# Design review: a minibinder for a winged helix DNA-binding protein

The target is a winged helix DNA-binding protein from a Bacillota bacterium, possibly a single domain of it. Its site is mostly helical and mixes aromatic, polar and charged side chains.

Target sequence: MEISEAQLLKLLWAIPRLKFELLDGFWKQESARLLNKSQERTLLAVKMHGDKCMTELSKFTGVEKGSFTHIVDTLEKMDYLWRKPDVADKRKTILKLTAKGKAYVKELDAAIRKYYSDKFSVLSAAEREQFFHACNTIISLMGKILY

Starting binder, 94 residues: MSVAEQEEAATREMDGVIEAMDDLKDQYMLNKFAVFEKALANGGTMTPALLAEGAQIKADFEADMAALRARRKRVMRRIKRKRREREAEERRRQ

Structure prediction before any mutation:
Amino acid sequence: MEISEAQLLKLLWAIPRLKFELLDGFWKQESARLLNKSQERTLLAVKMHGDKCMTELSKFTGVEKGSFTHIVDTLEKMDYLWRKPDVADKRKTILKLTAKGKAYVKELDAAIRKYYSDKFSVLSAAEREQFFHACNTIISLMGKILY
Amino acid sequence: MSVAEQEEAATREMDGVIEAMDDLKDQYMLNKFAVFEKALANGGTMTPALLAEGAQIKADFEADMAALRARRKRVMRRIKRKRREREAEERRRQ
């Protein structure tokens, strides 16, 4: 059984659009926060993937590898993060948040959660449950497809 | 301007280049979404005209990104050069 062209277009359009509109839309709004999009995404990546080396971590930021080192240098100079050698492999560098970095990420996370709450406020509670149930279904079925 | 000020200015230019790369990627995604929306409005068909539009969007993006990568490379070299000059100047003053 072949997938129709219309089904393929919905897949290629709907999933990436939801991510782009819901997540990246946060950084399109005006903000009084000090750091820019690339800097903030880097701090979030350090919080969420702090066990990964710099090379691996850059993949979660959406920033090209050649730009990532500059962003890390800037954030270290501003005292938001610091570098340490990986205990398991001294050739690798691990990034850690400072206390200042942790405080910044806490406020950033709260702002992101408020953004999502506002975006989802047009949906009833039942509709929000339906939306996230569909997300879980997609995740489960993707596991079978990508397996 | 002092060497230290020149280094800082180059660092700010680098921040601008990185932001321009992010903006370019966002515009590319928006342009692609617009093509897909036209196809869906037309019964889910990617017509030859829409395929050509998509190909042009991709080609323009690749050219613009290549230019930004070249600019990033030049700015990075300038930052490294000014840093070395500043450090050498500081050693002479001690």
């Amino acid at each position: 059984m072949e997938i129709s062209e219309a089904q393929l277009l919905k897949l290629l359009w709907a999933i990436p659009r939801l991510k782009f509109e819901l997540l990246d839309g946060f950084w399109k709004q005006e903000s009084a926060r000090l750091l820019n999009k690339s800097q903030e995404r880097t701090l979030l990546a350090v919080k969420m993937h702090g066990d990964k080396c710099m090379t691996e971590l850059s993949k979660f930021t959406g920033v090209e590898k050649g730009s990532f080192t500059h962003i890390v240098d800037t954030l270290e100079k501003m005292d938001y993060l610091w570098r340490k050698p990986d205990v398991a492999d001294k050739r690798k560098t691990i990034l850690k948040l400072t206390a200042k970095g942790k405080a910044y990420v806490k406020e950033l996370d709260a702002a992101i959660r408020k953004y999502y709450s506002d975006k989802f406020s047009v949906l009833s509670a039942a509709e929000r449950e339906q939306f996230f149930h569909a997300c879980n279904t997609i995740i489960s079925l993707m596991g079978k497809i990508l397996y | 301007m002092s060497v230290a000020e020149q280094e800082e200015a180059a660092t700010r230019e680098m921040d601008g280049v990185i932001e321009a790369m992010d903006d370019l990627k966002d515009q590319y995604m928006l342009n692609k979404f617009a093509v897909f929306e036209k196809a869906l409005a037309n019964g889910g068909t990617m017509t030859p005209a829409l395929l050509a539009e998509g190909a042009q969007i991709k080609a323009d993006f690749e050219a613009d990104m290549a230019a930004l990568r070249a600019r990033r490379k030049r700015v990075m070299r300038r930052i490294k050069r000014k840093r070395r000059e500043r450090e050498a100047e500081e050693r002479r003053r001690q």

The binder's helix 1 runs from target His70, past Ser38, to Phe20 and Trp13, while its helix 2 faces target Glu64 and Ser67. All structures and changes in binding here are computed, not measured. Each design is built from, and compared with, the best so far, called the reference.

## 1. Met14 to Ala, Ile18 to Val, Phe33 to Tyr

In helix 1, Met14 rests on target His70, Ile18 on Ser67, His70 and Ile71, and Phe33 on Trp13, Pro16, Arg17 and Phe20. In this variant, the predicted bond with the target is weaker than in the starting design.

Ala14 still reaches target His70, but Val18 does not, and Tyr33 trades target Phe20 for Leu12. Thinner packing on these two rings may outweigh gains elsewhere, including a salt bridge from binder Glu7 to target Lys77.

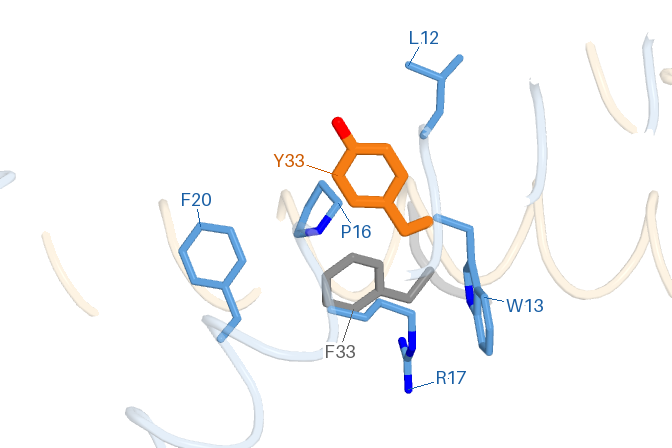
Phe33 to Tyr, with the old side chain gray, the new one orange, and target Leu12, Trp13, Pro16, Arg17 and Phe20 blue. Each close-up shows one of several predicted models, with close polar atoms joined by dashes; the text counts only contacts that most of the models share.

## 2. Phe36 to Gln, Glu37 to Asp

Late in helix 1, Phe36 lies against target Leu9, Leu12 and Trp13, while Glu37 touches Trp13 and pairs with Arg17. With these changes, predicted binding improves, and the design becomes the reference.

Gln36 keeps only target Trp13, and Asp37 only the salt bridge. Binder Ala39 and Met46 now reach Trp13 too. The smaller side chains may let the binder settle around that ring, although a few contacts elsewhere disappear.

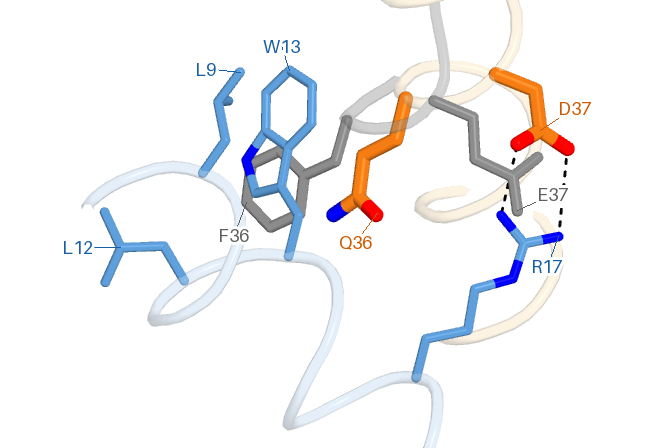
Phe36 to Gln and Glu37 to Asp, beside target Leu9, Leu12, Trp13 and Arg17.

## 3. Asp15 to Leu, Phe33 to Tyr

Asp15 in helix 1 hydrogen-bonds to target His70, and Phe33 now sits against target Arg17 and Phe20. The pair of changes is predicted to be strongly unfavorable for binding.

Leu15 only grazes the target, and binder Thr11 loses target His70. Tyr33 keeps its packing and adds hydrogen bonds to the target backbone. The lost His70 bond, which a leucine side chain cannot make, is a plausible cost, though neither change is isolated.

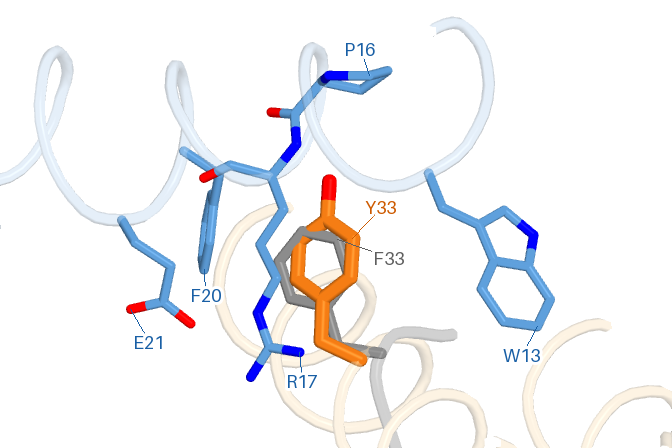
Phe33 to Tyr, among target Trp13, Pro16, Arg17, Phe20 and Glu21.

## 4. Met21 to Leu, Leu24 to Thr

Midway along helix 1, Met21 leans on target Glu64, while Leu24 has no lasting target contact. With Leu21 and Thr24, the prediction is a better binder than the reference, and both are carried forward.

Leu21 merely brushes target Glu64 and Ser67, and Thr24 stays off the interface. The contacts do not explain the gain.

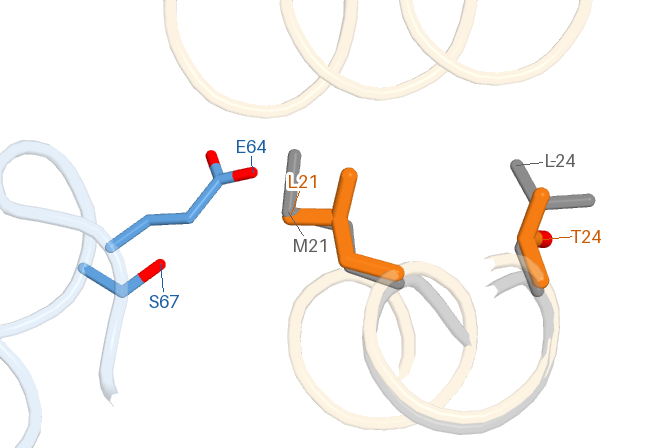
Met21 to Leu and Leu24 to Thr, with target Glu64 and Ser67.

## 5. Asp22 to Met, Gln36 to Glu

In helix 1, Asp22 hydrogen-bonds to target Ser38, and Gln36 touches target Trp13. In this variant, the modelled association is weaker than in the reference.

Met22 spreads over target Lys37, Ser38, Arg41 and Val63, and binder Glu19 takes over the Ser38 bond. Glu36 adds a hydrogen bond to target Trp13, but binder Ala39 and Met46 leave that ring. Their packing may matter more than the added contacts.

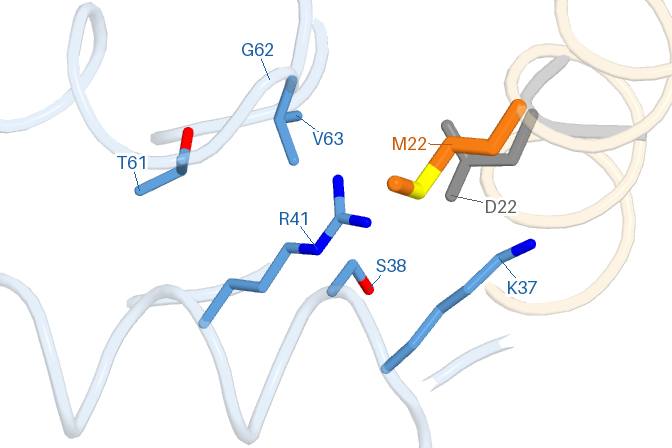
Asp22 to Met, near target Lys37, Ser38, Arg41 and Val63.

## 6. Arg72 to Glu, Lys73 to Ala

Arg72 in helix 2 forms a salt bridge with target Glu64, lies over Gly66 and Ser67, and hydrogen-bonds to Ser67. Binder Lys73 has no persistent target partner. With these changes, computed binding weakens.

Glu72 retains only the hydrogen bond, and binder Lys25 also loses its bridge to target Glu64. Reversing a charge beside an acidic target residue is the likely problem.

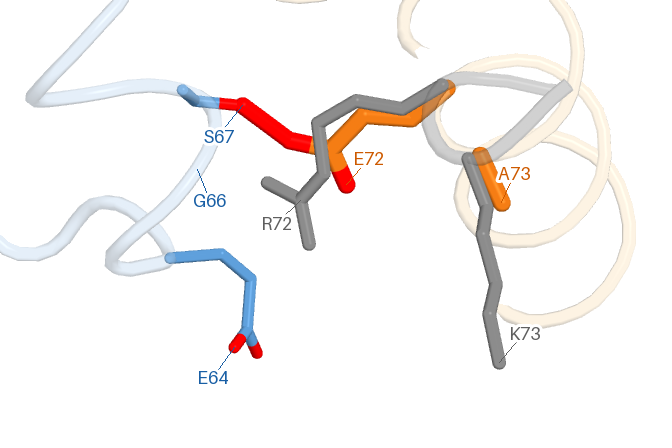
Arg72 to Glu and Lys73 to Ala, with target Glu64, Gly66 and Ser67.

## 7. Glu8 to Asp, Lys25 to His, Arg69 to Gln

Binder Glu8 skims target Lys77, while Lys25 in helix 1 and Arg69 in helix 2 both pair with target Glu64. The combination is expected to be unfavorable for binding.

Asp8 gains a salt bridge to target Lys77, but His25 disengages and Gln69 offers Glu64 only a hydrogen bond. Binder Arg72 also loses its bond to target Ser67. Removing two positive charges here probably costs more than the new bridge returns.

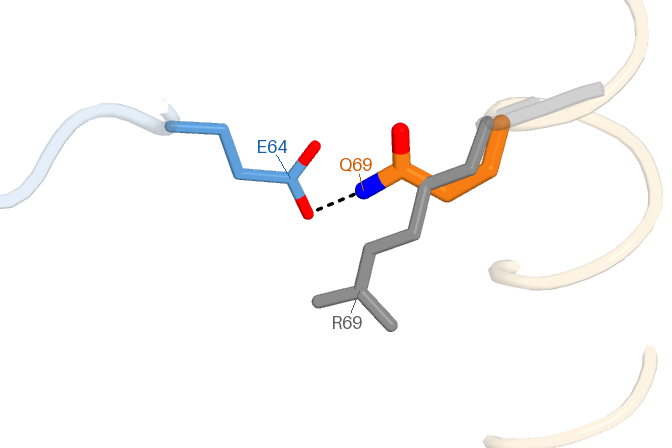
Arg69 to Gln, facing target Glu64.

## 8. Met14 to Trp, Leu30 to Val, Arg72 to Glu

Binder Met14 touches target His70, Leu30 touches Phe20, and Arg72 engages Glu64, Gly66 and Ser67. These changes give what is predicted to be a much poorer binder than the reference.

Val30 keeps its contact, but Glu72 puts a negative charge close to target Glu64. Trp14 covers target Ser67, His70 and Ile71, while binder Asp15 and Ile18 lose His70. Repulsion and crowding may both contribute.

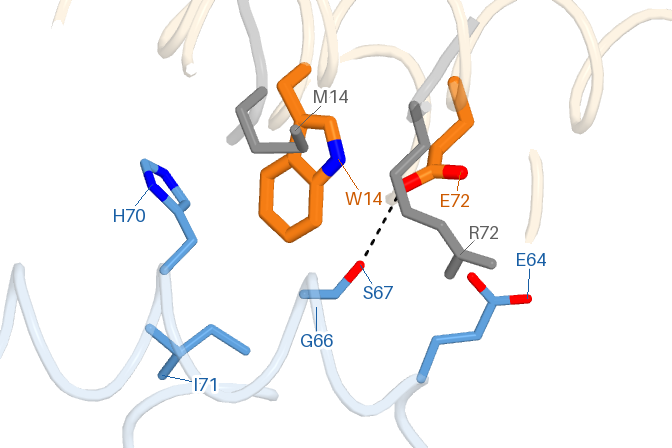
Arg72 to Glu and Met14 to Trp, with target Glu64, Gly66, Ser67, His70 and Ile71.

## 9. Leu21 to Ala, Phe33 to Tyr

Binder Leu21 lightly contacts target Glu64 and Ser67, and Phe33 rests on target Arg17 and Phe20. In this variant, the predicted hold on the target is weaker than in the reference.

Tyr33 keeps the same partners, Ala21 falls out of contact, and binder Arg72 loses its hydrogen bond to target Ser67. Leucine may help position that arginine, although a cost from the tyrosine cannot be excluded.

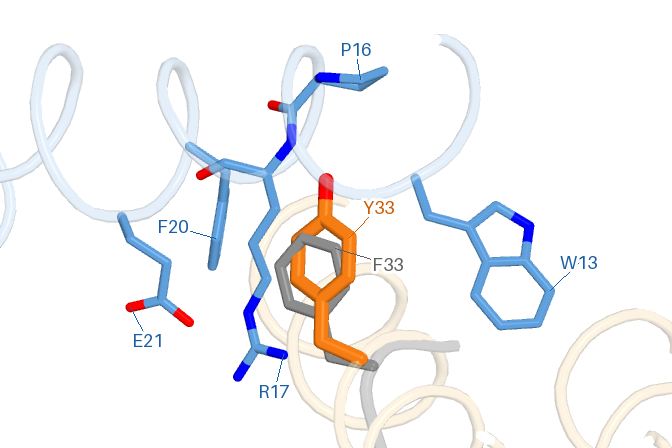
Phe33 to Tyr, shown with target Trp13, Pro16, Arg17 and Phe20.

## 10. Asp26 to Ile, Arg69 to Asn

Asp26 in helix 1 touches target Phe20, and Arg69 in helix 2 pairs with target Glu64. With these changes, predicted binding weakens sharply.

Ile26 keeps target Phe20 and adds Lys28, but the short, neutral Asn69 leaves the interface. Binder Lys25 loses its Glu64 bridge too, and Leu40 leaves target Trp13. New bridges to target Lys37 apparently cannot compensate.

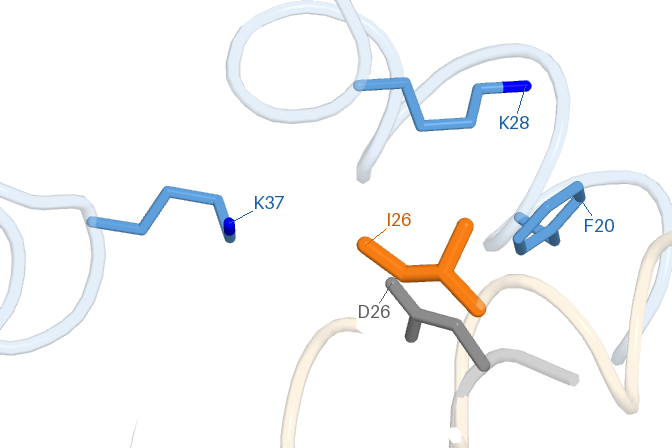
Asp26 to Ile, near target Phe20, Lys28 and Lys37.

## 11. Glu8 to Ile, Phe33 to Trp

Early in helix 1, Glu8 just reaches target Lys77; further along, Phe33 lies on target Arg17 and Phe20. These changes are computed to be highly unfavorable for binding.

Ile8 makes no stable contact, though binder Glu7 picks up target Lys77. Trp33 adds target Pro16, but binder Met29 loses Phe20, Ala39 loses Trp13, and Asp22 loses its Ser38 bond. The larger ring may shift the helix out of its seat.

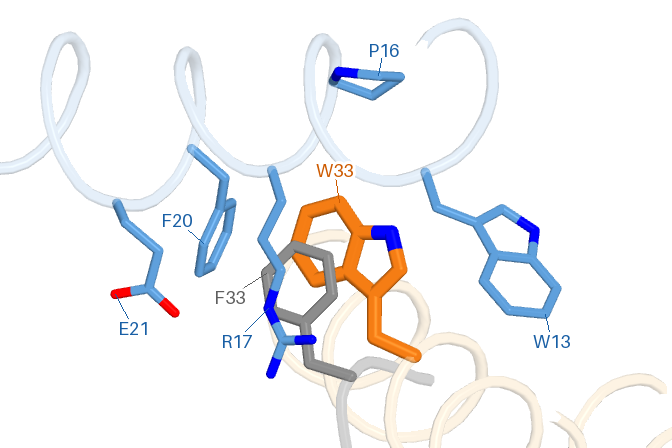
Phe33 to Trp, among target Trp13, Pro16, Arg17, Phe20 and Glu21.

## 12. Leu21 to Glu, Arg72 to Thr

Binder Leu21 grazes target Glu64 and Ser67, while Arg72 bonds to both and covers Gly66. With these changes, the binder is predicted to be about on par with the reference, which stays in place.

Thr72 touches only target Gly66, but binder Glu21 now lies against Glu64 and hydrogen-bonds to Ser67. Binder Met14, Lys25 and Met65 also gain contacts. Together these may offset the lost arginine.

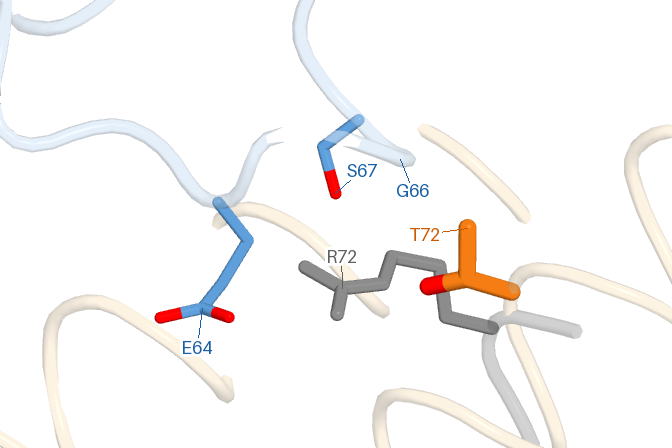
Arg72 to Thr, beside target Glu64, Gly66 and Ser67.

## 13. Asp37 to Pro, Arg72 to Leu

Both old residues make salt bridges, binder Asp37 to target Arg17 and binder Arg72 to target Glu64. With these changes, modelled binding weakens greatly.

Pro37 has no regular contact, Leu72 only skims the target, and binder Ala39 and Met46 leave target Trp13. Losing both bridges probably hurts, and proline, which lacks a backbone hydrogen-bond donor, may also distort helix 1.

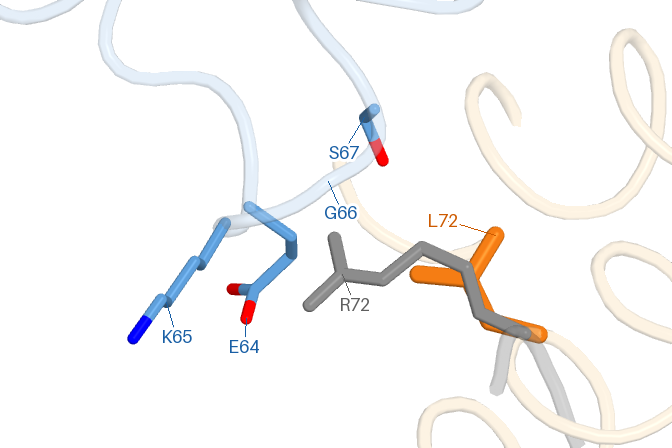
Arg72 to Leu, beside target Glu64, Lys65, Gly66 and Ser67.

## 14. Asp26 to Val, Phe33 to Tyr, Met65 to Asp

Binder Asp26 and Phe33 share target Phe20, with Phe33 also on Arg17, and Met65 in helix 2 brushes target Glu64. In this variant, the bond with the target is expected to be weaker than in the reference.

Val26 and Tyr33 keep those partners, while Asp65 disengages. Binder Lys25 loses its bridge to target Glu64, and Ala39 leaves Trp13. An added acid near Glu64 may disturb the charge pairing, but the three effects cannot be separated.

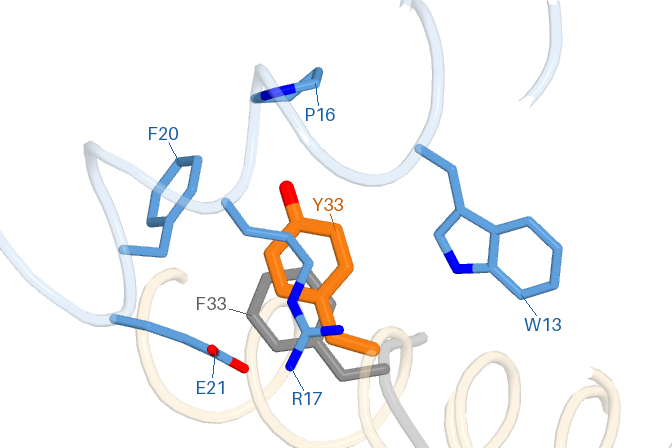
Phe33 to Tyr, with target Trp13, Pro16, Arg17 and Phe20.

## 15. Gln36 to Phe, Asp37 to Glu

These changes restore the starting residues where Gln36 touches target Trp13 and Asp37 pairs with target Arg17. The reversal is predicted to be unfavorable for binding.

Both larger residues contact target Trp13, but the salt bridge goes, and binder Ala39 and Met46 leave the ring. This mirrors design 2 and supports the idea that the smaller pair allows a closer fit.

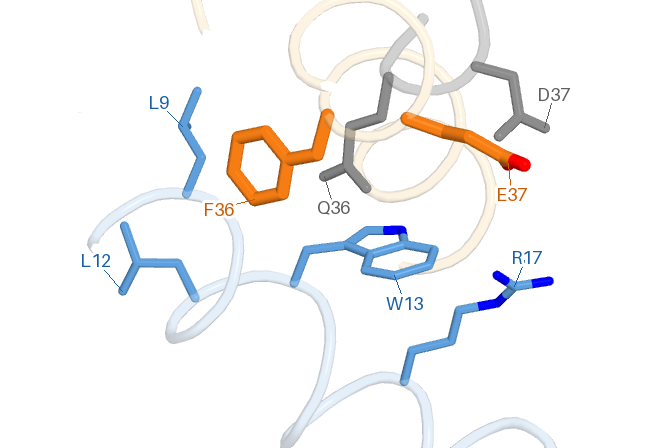
Gln36 to Phe and Asp37 to Glu, beside target Leu9, Leu12, Trp13 and Arg17.

## 16. Thr11 to Ser, Asp15 to Thr, Lys80 to Tyr

In helix 1, Thr11 touches target His70 and Asp15 hydrogen-bonds to it; Lys80 in helix 2 has no consistent contact. With these changes, the prediction is a better binder than the reference, and all three are kept.

Ser11 makes a backbone hydrogen bond to target His70, Thr15 preserves a bond to the same residue, and Tyr80 grazes target Thr69. Small hydroxyl side chains may fit better around the histidine, though no single change can take the credit.

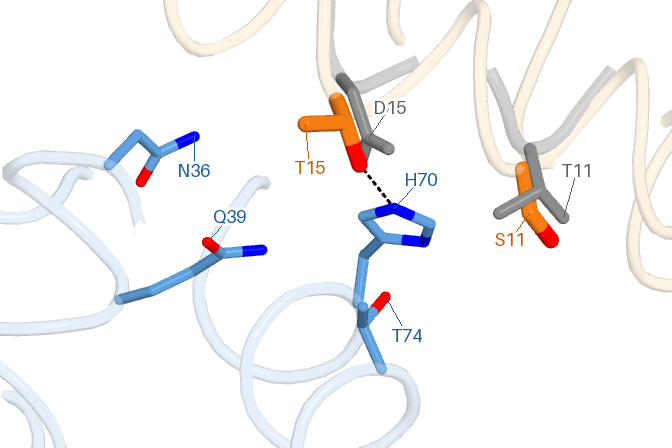
Asp15 to Thr and Thr11 to Ser, with target Asn36, Gln39, His70 and Thr74.

## The best design

Design 16 is best overall, with a confidently modelled interface and far better predicted binding than the start. It combines Ser11, Thr15, Leu21, Thr24, Gln36, Asp37 and Tyr80.

Final binder: MSVAEQEEAASREMTGVIEALDDTKDQYMLNKFAVQDKALANGGTMTPALLAEGAQIKADFEADMAALRARRKRVMRRIYRKRREREAEERRRQ

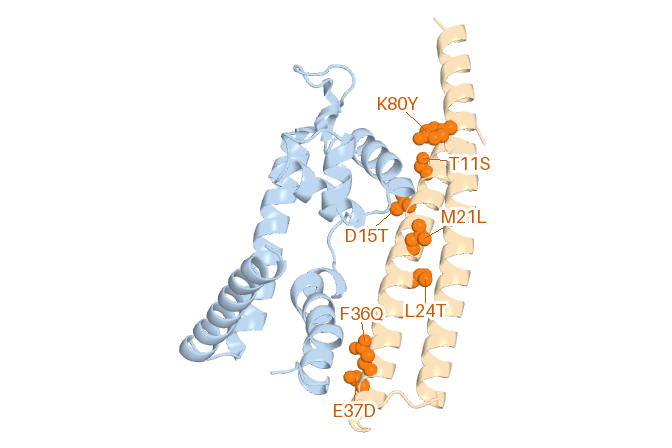
The final complex, with the target pale blue, the binder pale orange, and side chains that differ from the start as orange spheres.

## What this target wants

The predictions favor a snug fit around three target rings. His70 suits small polar residues at binder positions 11 and 15, with nonpolar support from Met14, Ile18 and Met76. Target Phe20 is covered by binder Asp26, Met29, Leu30 and Phe33. Target Trp13 suits binder Gln36, Ala39, Leu40 and Met46, with the short acid Asp37 paired to target Arg17 nearby.

They also favor complementary charge, notably binder Lys25, Arg69 and Arg72 around target Glu64, and hydrogen bonds to target Ser38 and Ser67, supplied by binder Asp22 and Arg72. Replacing Arg72 breaks even only when binder Glu21 supplies the Ser67 bond.

The predictions argue against acids at binder positions 65 and 72, neutral residues at 25 and 69, tryptophan at 14, tyrosine or tryptophan at 33, proline at 37, and nonpolar residues at 15, 22 and 26. Each appears only alongside other changes, so these cautions are inferences from combinations.